The starting design is a 90-residue minibinder that lays two helices across a CHRD domain-containing protein, covering a lysine-rich surface made mostly of strands and loops.

Target: MIRRTTLAVILAGFFAVPAFAAKEMPLTINLGAQNDSGETGTATLTPEGHKTKVVIELTNAPAGVAQPAHIHEGTCAKLDKAPKWKLEPVKDGKSTTMVPASLETILKDKTAINVHKSPDEIQVYVACGDIVHSKK

Starting design: FLQEVIRRREEMERQDEENLEELERLFRRGRRQGVGTREERREDEQEFYRQFRRNVRERRRDLKREVREEAREKGYRGLIPTIIDTLIPW

Computed backbone of the complex, before any changes:
Amino acid sequence: MIRRTTLAVILAGFFAVPAFAAKEMPLTINLGAQNDSGETGTATLTPEGHKTKVVIELTNAPAGVAQPAHIHEGTCAKLDKAPKWKLEPVKDGKSTTMVPASLETILKDKTAINVHKSPDEIQVYVACGDIVHSKK
Amino acid sequence: FLQEVIRRREEMERQDEENLEELERLFRRGRRQGVGTREERREDEQEFYRQFRRNVRERRRDLKREVREEAREKGYRGLIPTIIDTLIPW
Repeated sequence: MIRRTTLAVILAGFFAVPAFAAKEMPLTINLGAQNDSGETGTATLTPEGHKTKVVIELTNAPAGVAQPAHIHEGTCAKLDKAPKWKLEPVKDGKSTTMVPASLETILKDKTAINVHKSPDEIQVYVACGDIVHSKK
Repeated sequence: FLQEVIRRREEMERQDEENLEELERLFRRGRRQGVGTREERREDEQEFYRQFRRNVRERRRDLKREVREEAREKGYRGLIPTIIDTLIPW
């Protein structure tokens, strides 16, 4: 990358050949309902410097409930129970968090976003989605 | 650069504290509800602590690796790797 210095840089206006482009793009994943919650939606992970902005948007989230959310190691089929990164609780169907890790670091292991029913029912899951590259 | 490394370390420590507080609240609720035997609850709590400690170790190791890669990309040399190890001692 740096060594390409580029001599050809002048010509490459359209030809963006990023050596690591996959981690530059926002990643959007689907969150599927768990335990018949009816809560579904998306999470969008956007690289911002050495951090990752995570925006959760859920439909059918209960009003007046701050639903805890985390990134866990594992997949939705087999999640570690201890959280790896804390996310802002989902309130009124939305959560925005600046995670102090790069998207590359989050994707280095199998990870998933999980939303819990309420602070009193943390063991009950309502929405989950694996954090995976879309297609690679 | 080095000031940002300190700030990133402090953010990781805050994450560690917040995650621990949530875990301890979960344990208090479980003990109040009396689910299972006392020994079964203690074994579950120990497994959660093992997962928590592993997560802390992995996040901190990843931070150190990222900071070292950034220093290399920026062309920093000499004592910077040693200073990073001092600022991120884990």

Binder helix 1 runs from target His50 and Lys51, past Trp85 and Lys86, to Asp120 and Ile122. Helix 2 follows target Asp80 through Trp85, then reaches the helical residues Thr105 and Lys108. All structures and binding effects here are computed, not measured. Each trial modifies the reference, meaning the best design so far.

## Trial 1: Glu66Leu

Binder Glu66, on helix 2, hydrogen-bonds to target Ser102 and Thr105. In the model, Glu66Leu behaves as a binder equivalent to the reference and is not kept. Leucine only grazes Thr105, so those hydrogen bonds seem to add little.

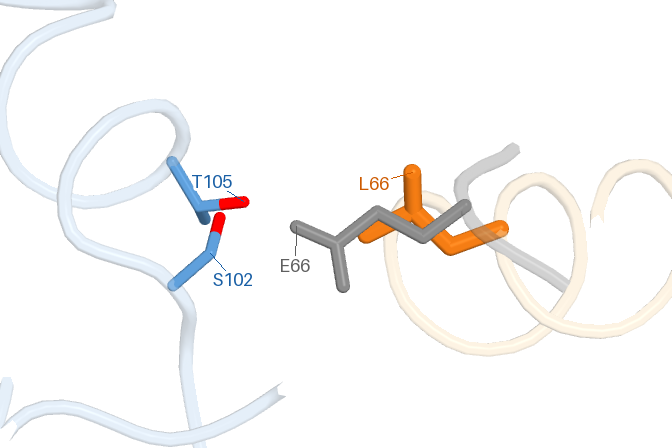
Glu66Leu near target Ser102 and Thr105, with the old side chain gray, the new one orange and target residues blue. Each close-up shows one of several predicted models, with close polar atoms joined by dashes; only those that persist from model to model count as bonds in the text.

## Trial 2: Arg8Tyr

Binder Arg8, on helix 1, rests against target His50. With Arg8Tyr, predicted binding stays put, and so does the reference. Tyrosine leans on target Lys51 instead, while binder Glu66 replaces Glu70 as hydrogen-bond partner to His50, apparently an even trade.

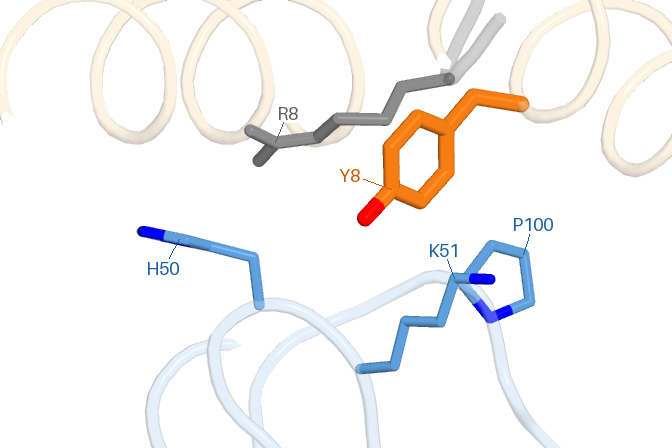
Arg8Tyr with target His50, Lys51 and Pro100.

## Trial 3: Arg59Ala

Binder Arg59, on helix 2, lies against target Lys84 and Trp85 and hydrogen-bonds to the Lys84 backbone. Modeling suggests that Arg59Ala loses a great deal of affinity, so arginine stays. The variant cannot be placed reliably on the target, but a methyl group is plausibly too small for this spot.

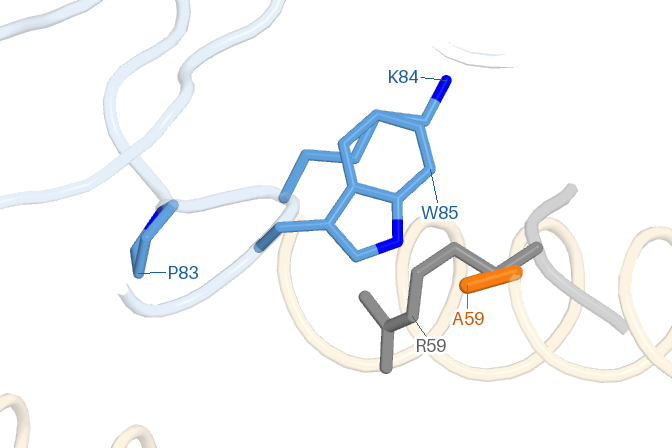
Arg59Ala with target Pro83, Lys84 and Trp85.

## Trial 4: Leu23Tyr

Binder Leu23, on helix 1, has no lasting contact with the target. The computed call on Leu23Tyr: far better, and it becomes the reference. The ring sits against target Pro83 and Ile122, and the tyrosine hydrogen-bonds to the Lys81 backbone. Binder Asp44 also gains a salt bridge to Lys81, while Glu22 and Leu26 gain contact with target Ile122 and Gln123, respectively. Tyrosine's longer reach and polar tip probably let it bridge two target loops.

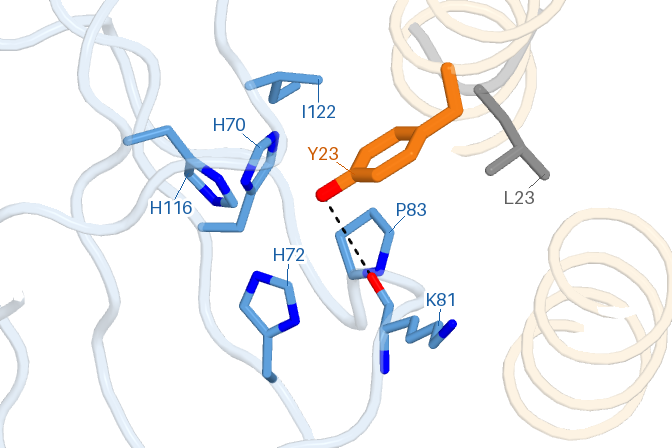
Leu23Tyr with target residues including Lys81, Pro83 and Ile122.

## Trial 5: Arg59Tyr

Binder Arg59 still engages target Lys84 and Trp85. The Arg59Tyr variant is predicted to perform worse than the reference and is dropped. Tyrosine only brushes both residues, suggesting that a rigid ring cannot settle where the flexible arginine does.

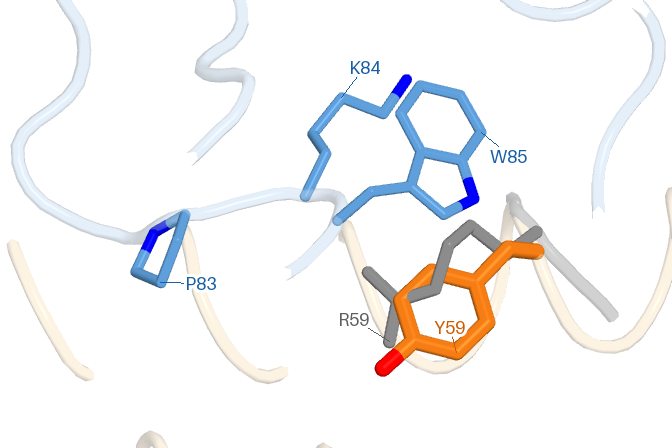
Arg59Tyr beside target Pro83, Lys84 and Trp85.

## Trial 6: Glu18Asp

Binder Glu18, on helix 1, touches target Lys86. With Glu18Asp, the modeled complex holds as before, and the reference stands. Aspartate keeps both the charge and the contact, so the extra methylene appears unnecessary.

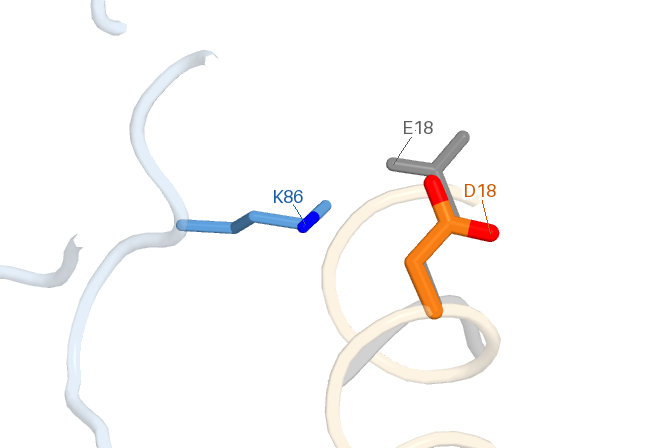
Glu18Asp beside target Lys86.

## Trial 7: Glu58Asn

Binder Glu58, on helix 2, forms a salt bridge with target Lys84 but sits near the target's acidic Glu73 and Asp109. Glu58Asn is predicted to behave like the reference and is not kept. Asparagine finds no steady partner, so lost attraction may be offset by relieved repulsion.

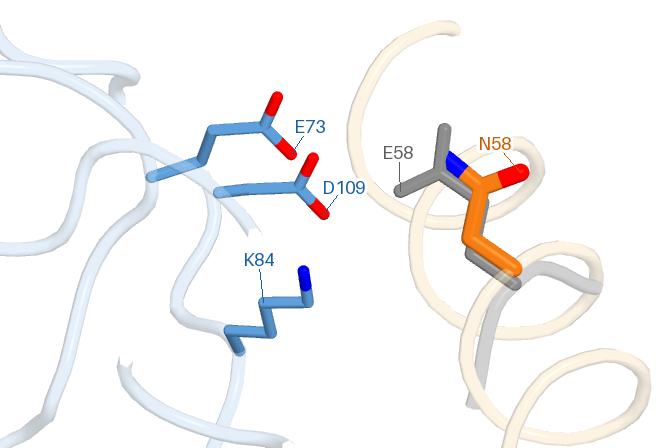
Glu58Asn with target Glu73, Lys84 and Asp109.

## Trial 8: Glu73Trp

The binder's own Glu73, late in helix 2, makes no steady target contact. Predicted binding stays level with Glu73Trp, leaving the reference unchanged. Tryptophan does not engage the target either, which likely explains why its bulk buys nothing.

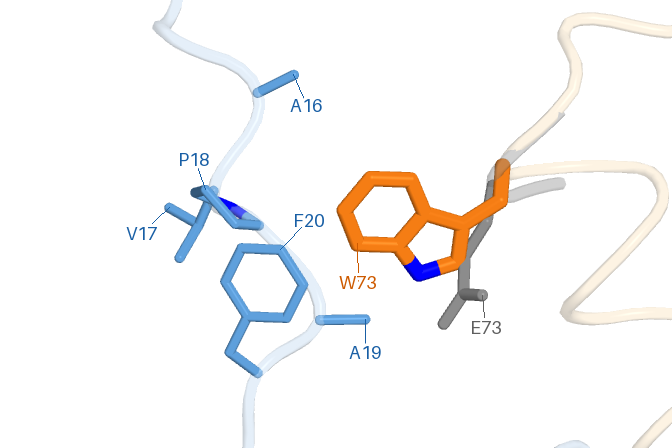
Glu73Trp with target residues Ala16 through Phe20.

## Trial 9: Tyr23Leu/Glu73Gln

Binder Tyr23 links target Lys81, Pro83 and Ile122, whereas binder Glu73 has no regular partner. Modeling suggests a large loss of affinity upon Tyr23Leu/Glu73Gln, and the pair is rejected. Neither new residue holds the target, and binder Asp44 loses its salt bridge. Since trial 4 isolates position 23, removing the tyrosine is the likely cause.

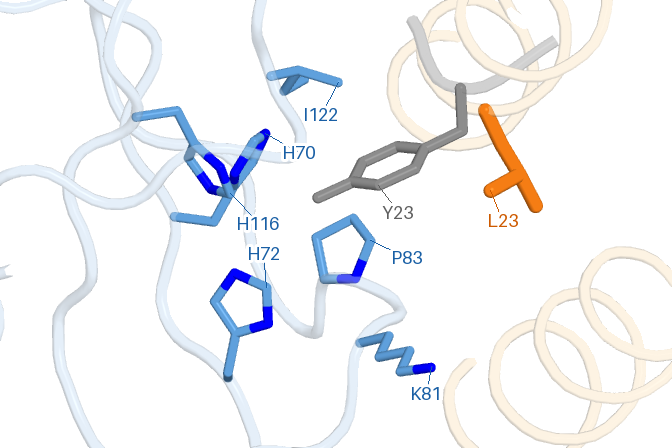
Tyr23Leu with target residues including Lys81, Pro83 and Ile122.

## Trial 10: Tyr23Asn

Here a small polar residue replaces binder Tyr23, which spans those same target loops. The computed call on Tyr23Asn: worse, so tyrosine stays. Asparagine only skims target Lys81 and Pro83 and misses Ile122. Polarity apparently cannot substitute for the ring's reach and surface.

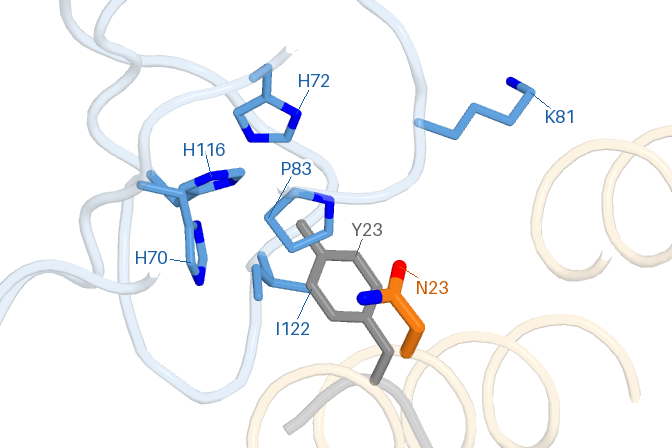
Tyr23Asn with target residues including Lys81, Pro83 and Ile122.

## Trial 11: Glu66Gln

Binder Glu66, hydrogen-bonded to target Ser102 and Thr105, becomes its neutral amide. Glu66Gln is predicted to perform on par with the reference and is not kept. Glutamine loses both bonds and only brushes target His50, again suggesting that they are dispensable.

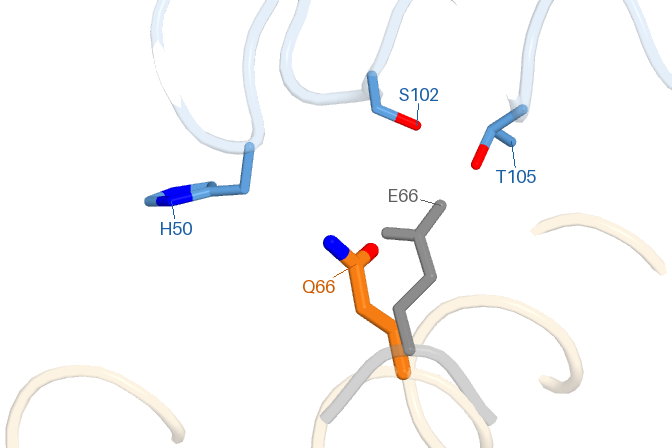
Glu66Gln near target His50, Ser102 and Thr105.

## Trial 12: Arg54Ile/Asp62Ala

On binder helix 2, Arg54 forms salt bridges with target Glu73 and Asp80, while Asp62 pairs with target Lys108 and touches Thr105. Owing to Arg54Ile/Asp62Ala, the modeled complex weakens, and neither change is kept. Those salt bridges vanish, as do binder Gln51's hydrogen bonds to the target backbone. Lost charge pairing is a plausible cause, though the two effects cannot be separated.

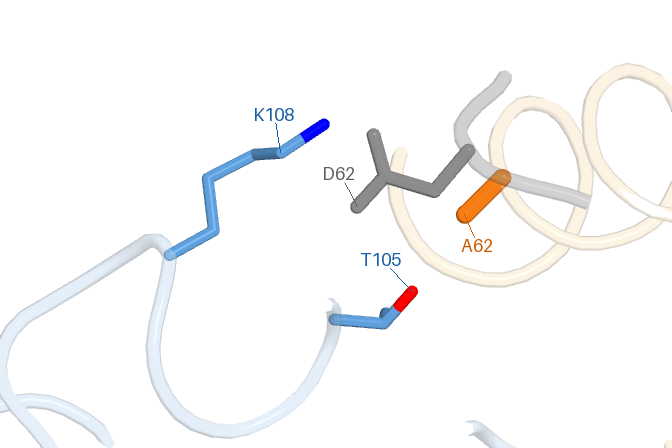
Asp62Ala with target Thr105 and Lys108.

## Trial 13: Glu66Ile

A branched hydrophobic residue replaces binder Glu66, the partner of target Ser102 and Thr105. Glu66Ile behaves as an equivalent binder in the model, so the reference stands. Isoleucine makes only glancing contact with Thr105, consistent with a tolerant position.

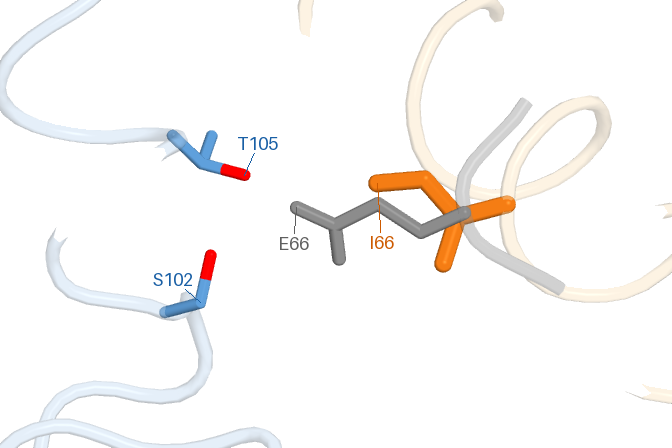
Glu66Ile near target Ser102 and Thr105.

## Trial 14: Arg8Lys/Asp62Tyr

Binder Arg8 touches target His50, and binder Asp62 engages target Thr105 and Lys108. Modeling suggests that Arg8Lys/Asp62Tyr loses affinity, and it is dropped. Lys8 has no steady contact. Tyr62 keeps Thr105 and hydrogen-bonds to target Asp109, but gives up the salt bridge. Binder Gln15 also loses contacts. The overlap with trial 12 hints that Asp62 matters, although neither trial isolates it.

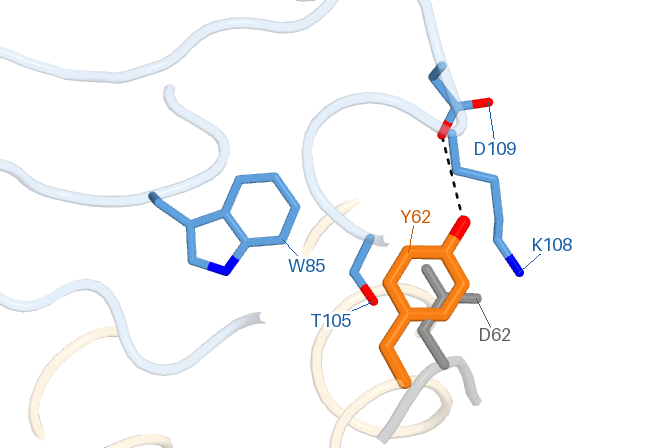
Asp62Tyr with target Trp85, Thr105, Lys108 and Asp109.

## Trial 15: Gln15Ile/Glu47Ser

Binder Gln15, on helix 1, lies against target Trp85, Lys86 and Pro100 and hydrogen-bonds to the Lys86 backbone. Binder Glu47, on helix 2, has no steady contact. The computed call on Gln15Ile/Glu47Ser: worse, so it is rejected. Isoleucine retains Trp85 and Pro100 but loses Lys86, and serine remains unengaged. The missing amide is the likelier explanation, without ruling out position 47.

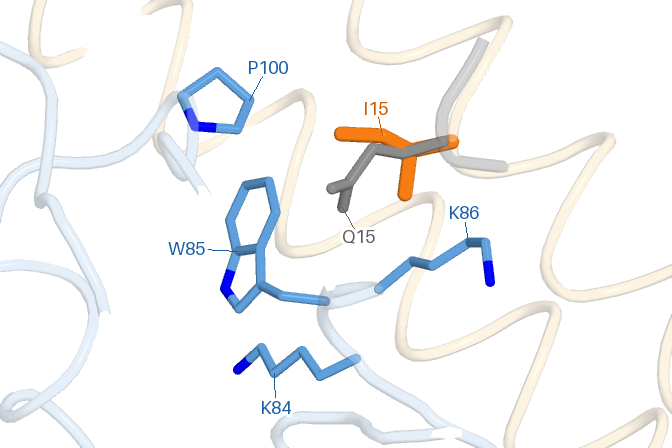
Gln15Ile with target Lys84, Trp85, Lys86 and Pro100.

## Trial 16: Asn19Phe/Glu66Asp

Binder Asn19, on helix 1, touches target Pro83, while binder Glu66 bonds to target Ser102 and Thr105. Asn19Phe/Glu66Asp is predicted to be no different and is not kept. Phenylalanine spreads over target His70 and Pro83 through Lys86, but aspartate barely reaches Thr105, and binder Tyr23 loses its backbone hydrogen bond. The gains and losses may cancel.

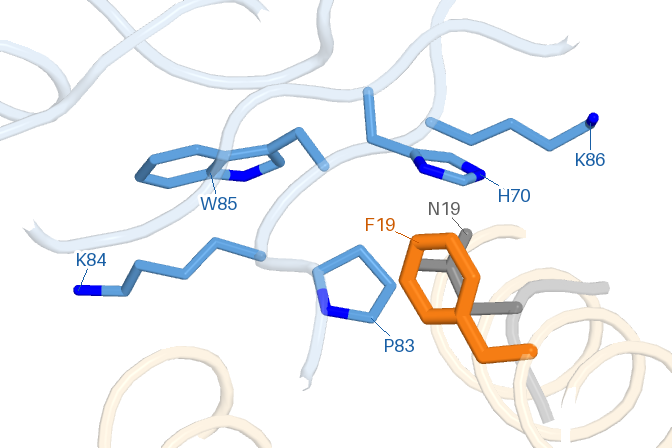
Asn19Phe with target His70 and Pro83 through Lys86.

## Trial 17: Arg59Thr

Binder Arg59 rests on target Lys84 and Trp85 and bonds to the Lys84 backbone. The Arg59Thr variant is predicted to perform better than the reference and replaces it. Threonine touches both residues without that hydrogen bond. Elsewhere, binder Glu4 gains a salt bridge to target Lys51, and binder Arg8 moves from target His50 to Lys51. A compact, branched side chain may offer packing that alanine cannot, while fitting more easily than arginine or tyrosine.

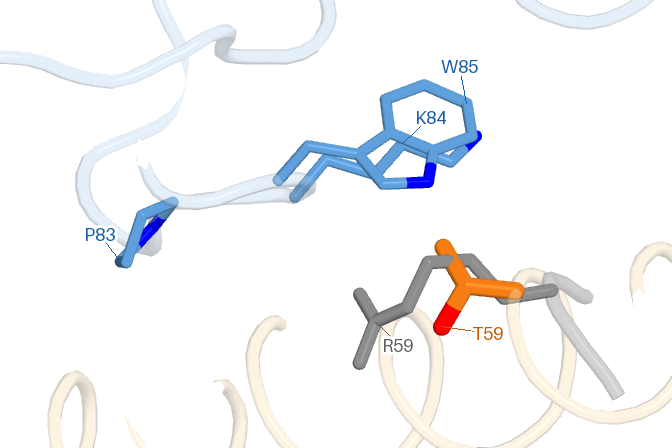
Arg59Thr beside target Pro83, Lys84 and Trp85.

## Trial 18: Glu4Asp/Glu11Gln

On binder helix 1, Glu4 pairs with target Lys51, and Glu11 now only grazes target Met98 and Pro100. Owing to Glu4Asp/Glu11Gln, the modeled complex strengthens, and this becomes the reference. Aspartate preserves the salt bridge. Glutamine hydrogen-bonds to the Met98 backbone and settles against Pro100, which binder Arg8 now touches too. An amide can donate a hydrogen bond where a carboxylate cannot, which may help, but the credit belongs to the pair.

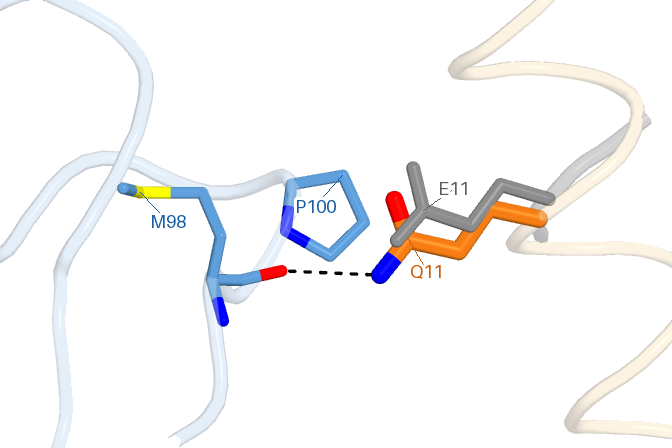
Glu11Gln with target Met98 and Pro100.

## Trial 19: Thr59Arg

Binder Thr59 sits against target Lys84 and Trp85. In the model, Thr59Arg behaves as a compromised binder, so threonine stays. Arginine recovers its bond to the Lys84 backbone, but binder Gln15 loses its own bond there, along with its Trp85 contact. The two side chains may compete for the same patch.

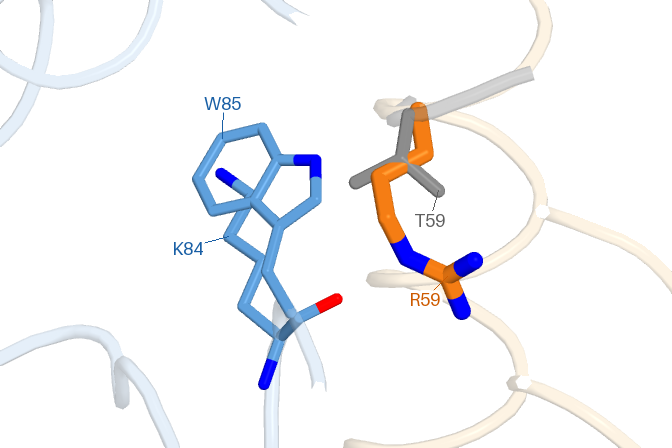
Thr59Arg beside target Lys84 and Trp85.

## The final design and what the target wants

The best design carries Glu4Asp/Glu11Gln/Leu23Tyr/Arg59Thr. It is predicted to bind far better than the start, with a confidently modeled interface.

Final design: FLQDVIRRREQMERQDEENLEEYERLFRRGRRQGVGTREERREDEQEFYRQFRRNVRETRRDLKREVREEAREKGYRGLIPTIIDTLIPW

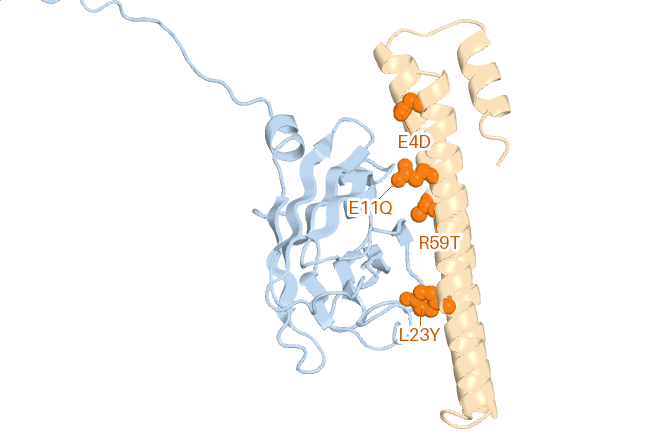
The final complex, with the target pale blue, the binder pale orange and side chains that differ from the start as orange spheres.

The predictions most clearly favor tyrosine at binder position 23, spanning target Pro83 and Ile122 while bonding to the Lys81 backbone, and a compact threonine at 59 against target Lys84 and Trp85. On the less direct evidence of paired changes, they also favor glutamines at 11 and 15 to bond with the target backbone, and complementary charges: binder Asp4, Arg54 and Asp62 facing target Lys51, Asp80 and Lys108, respectively.

They argue against leucine or asparagine at 23, and against very small or bulky residues at 59. Binder positions 8, 18, 58, 66 and 73 tolerate the single changes tried, and adding hydrophobic surface at 66 or 73 brings no predicted gain.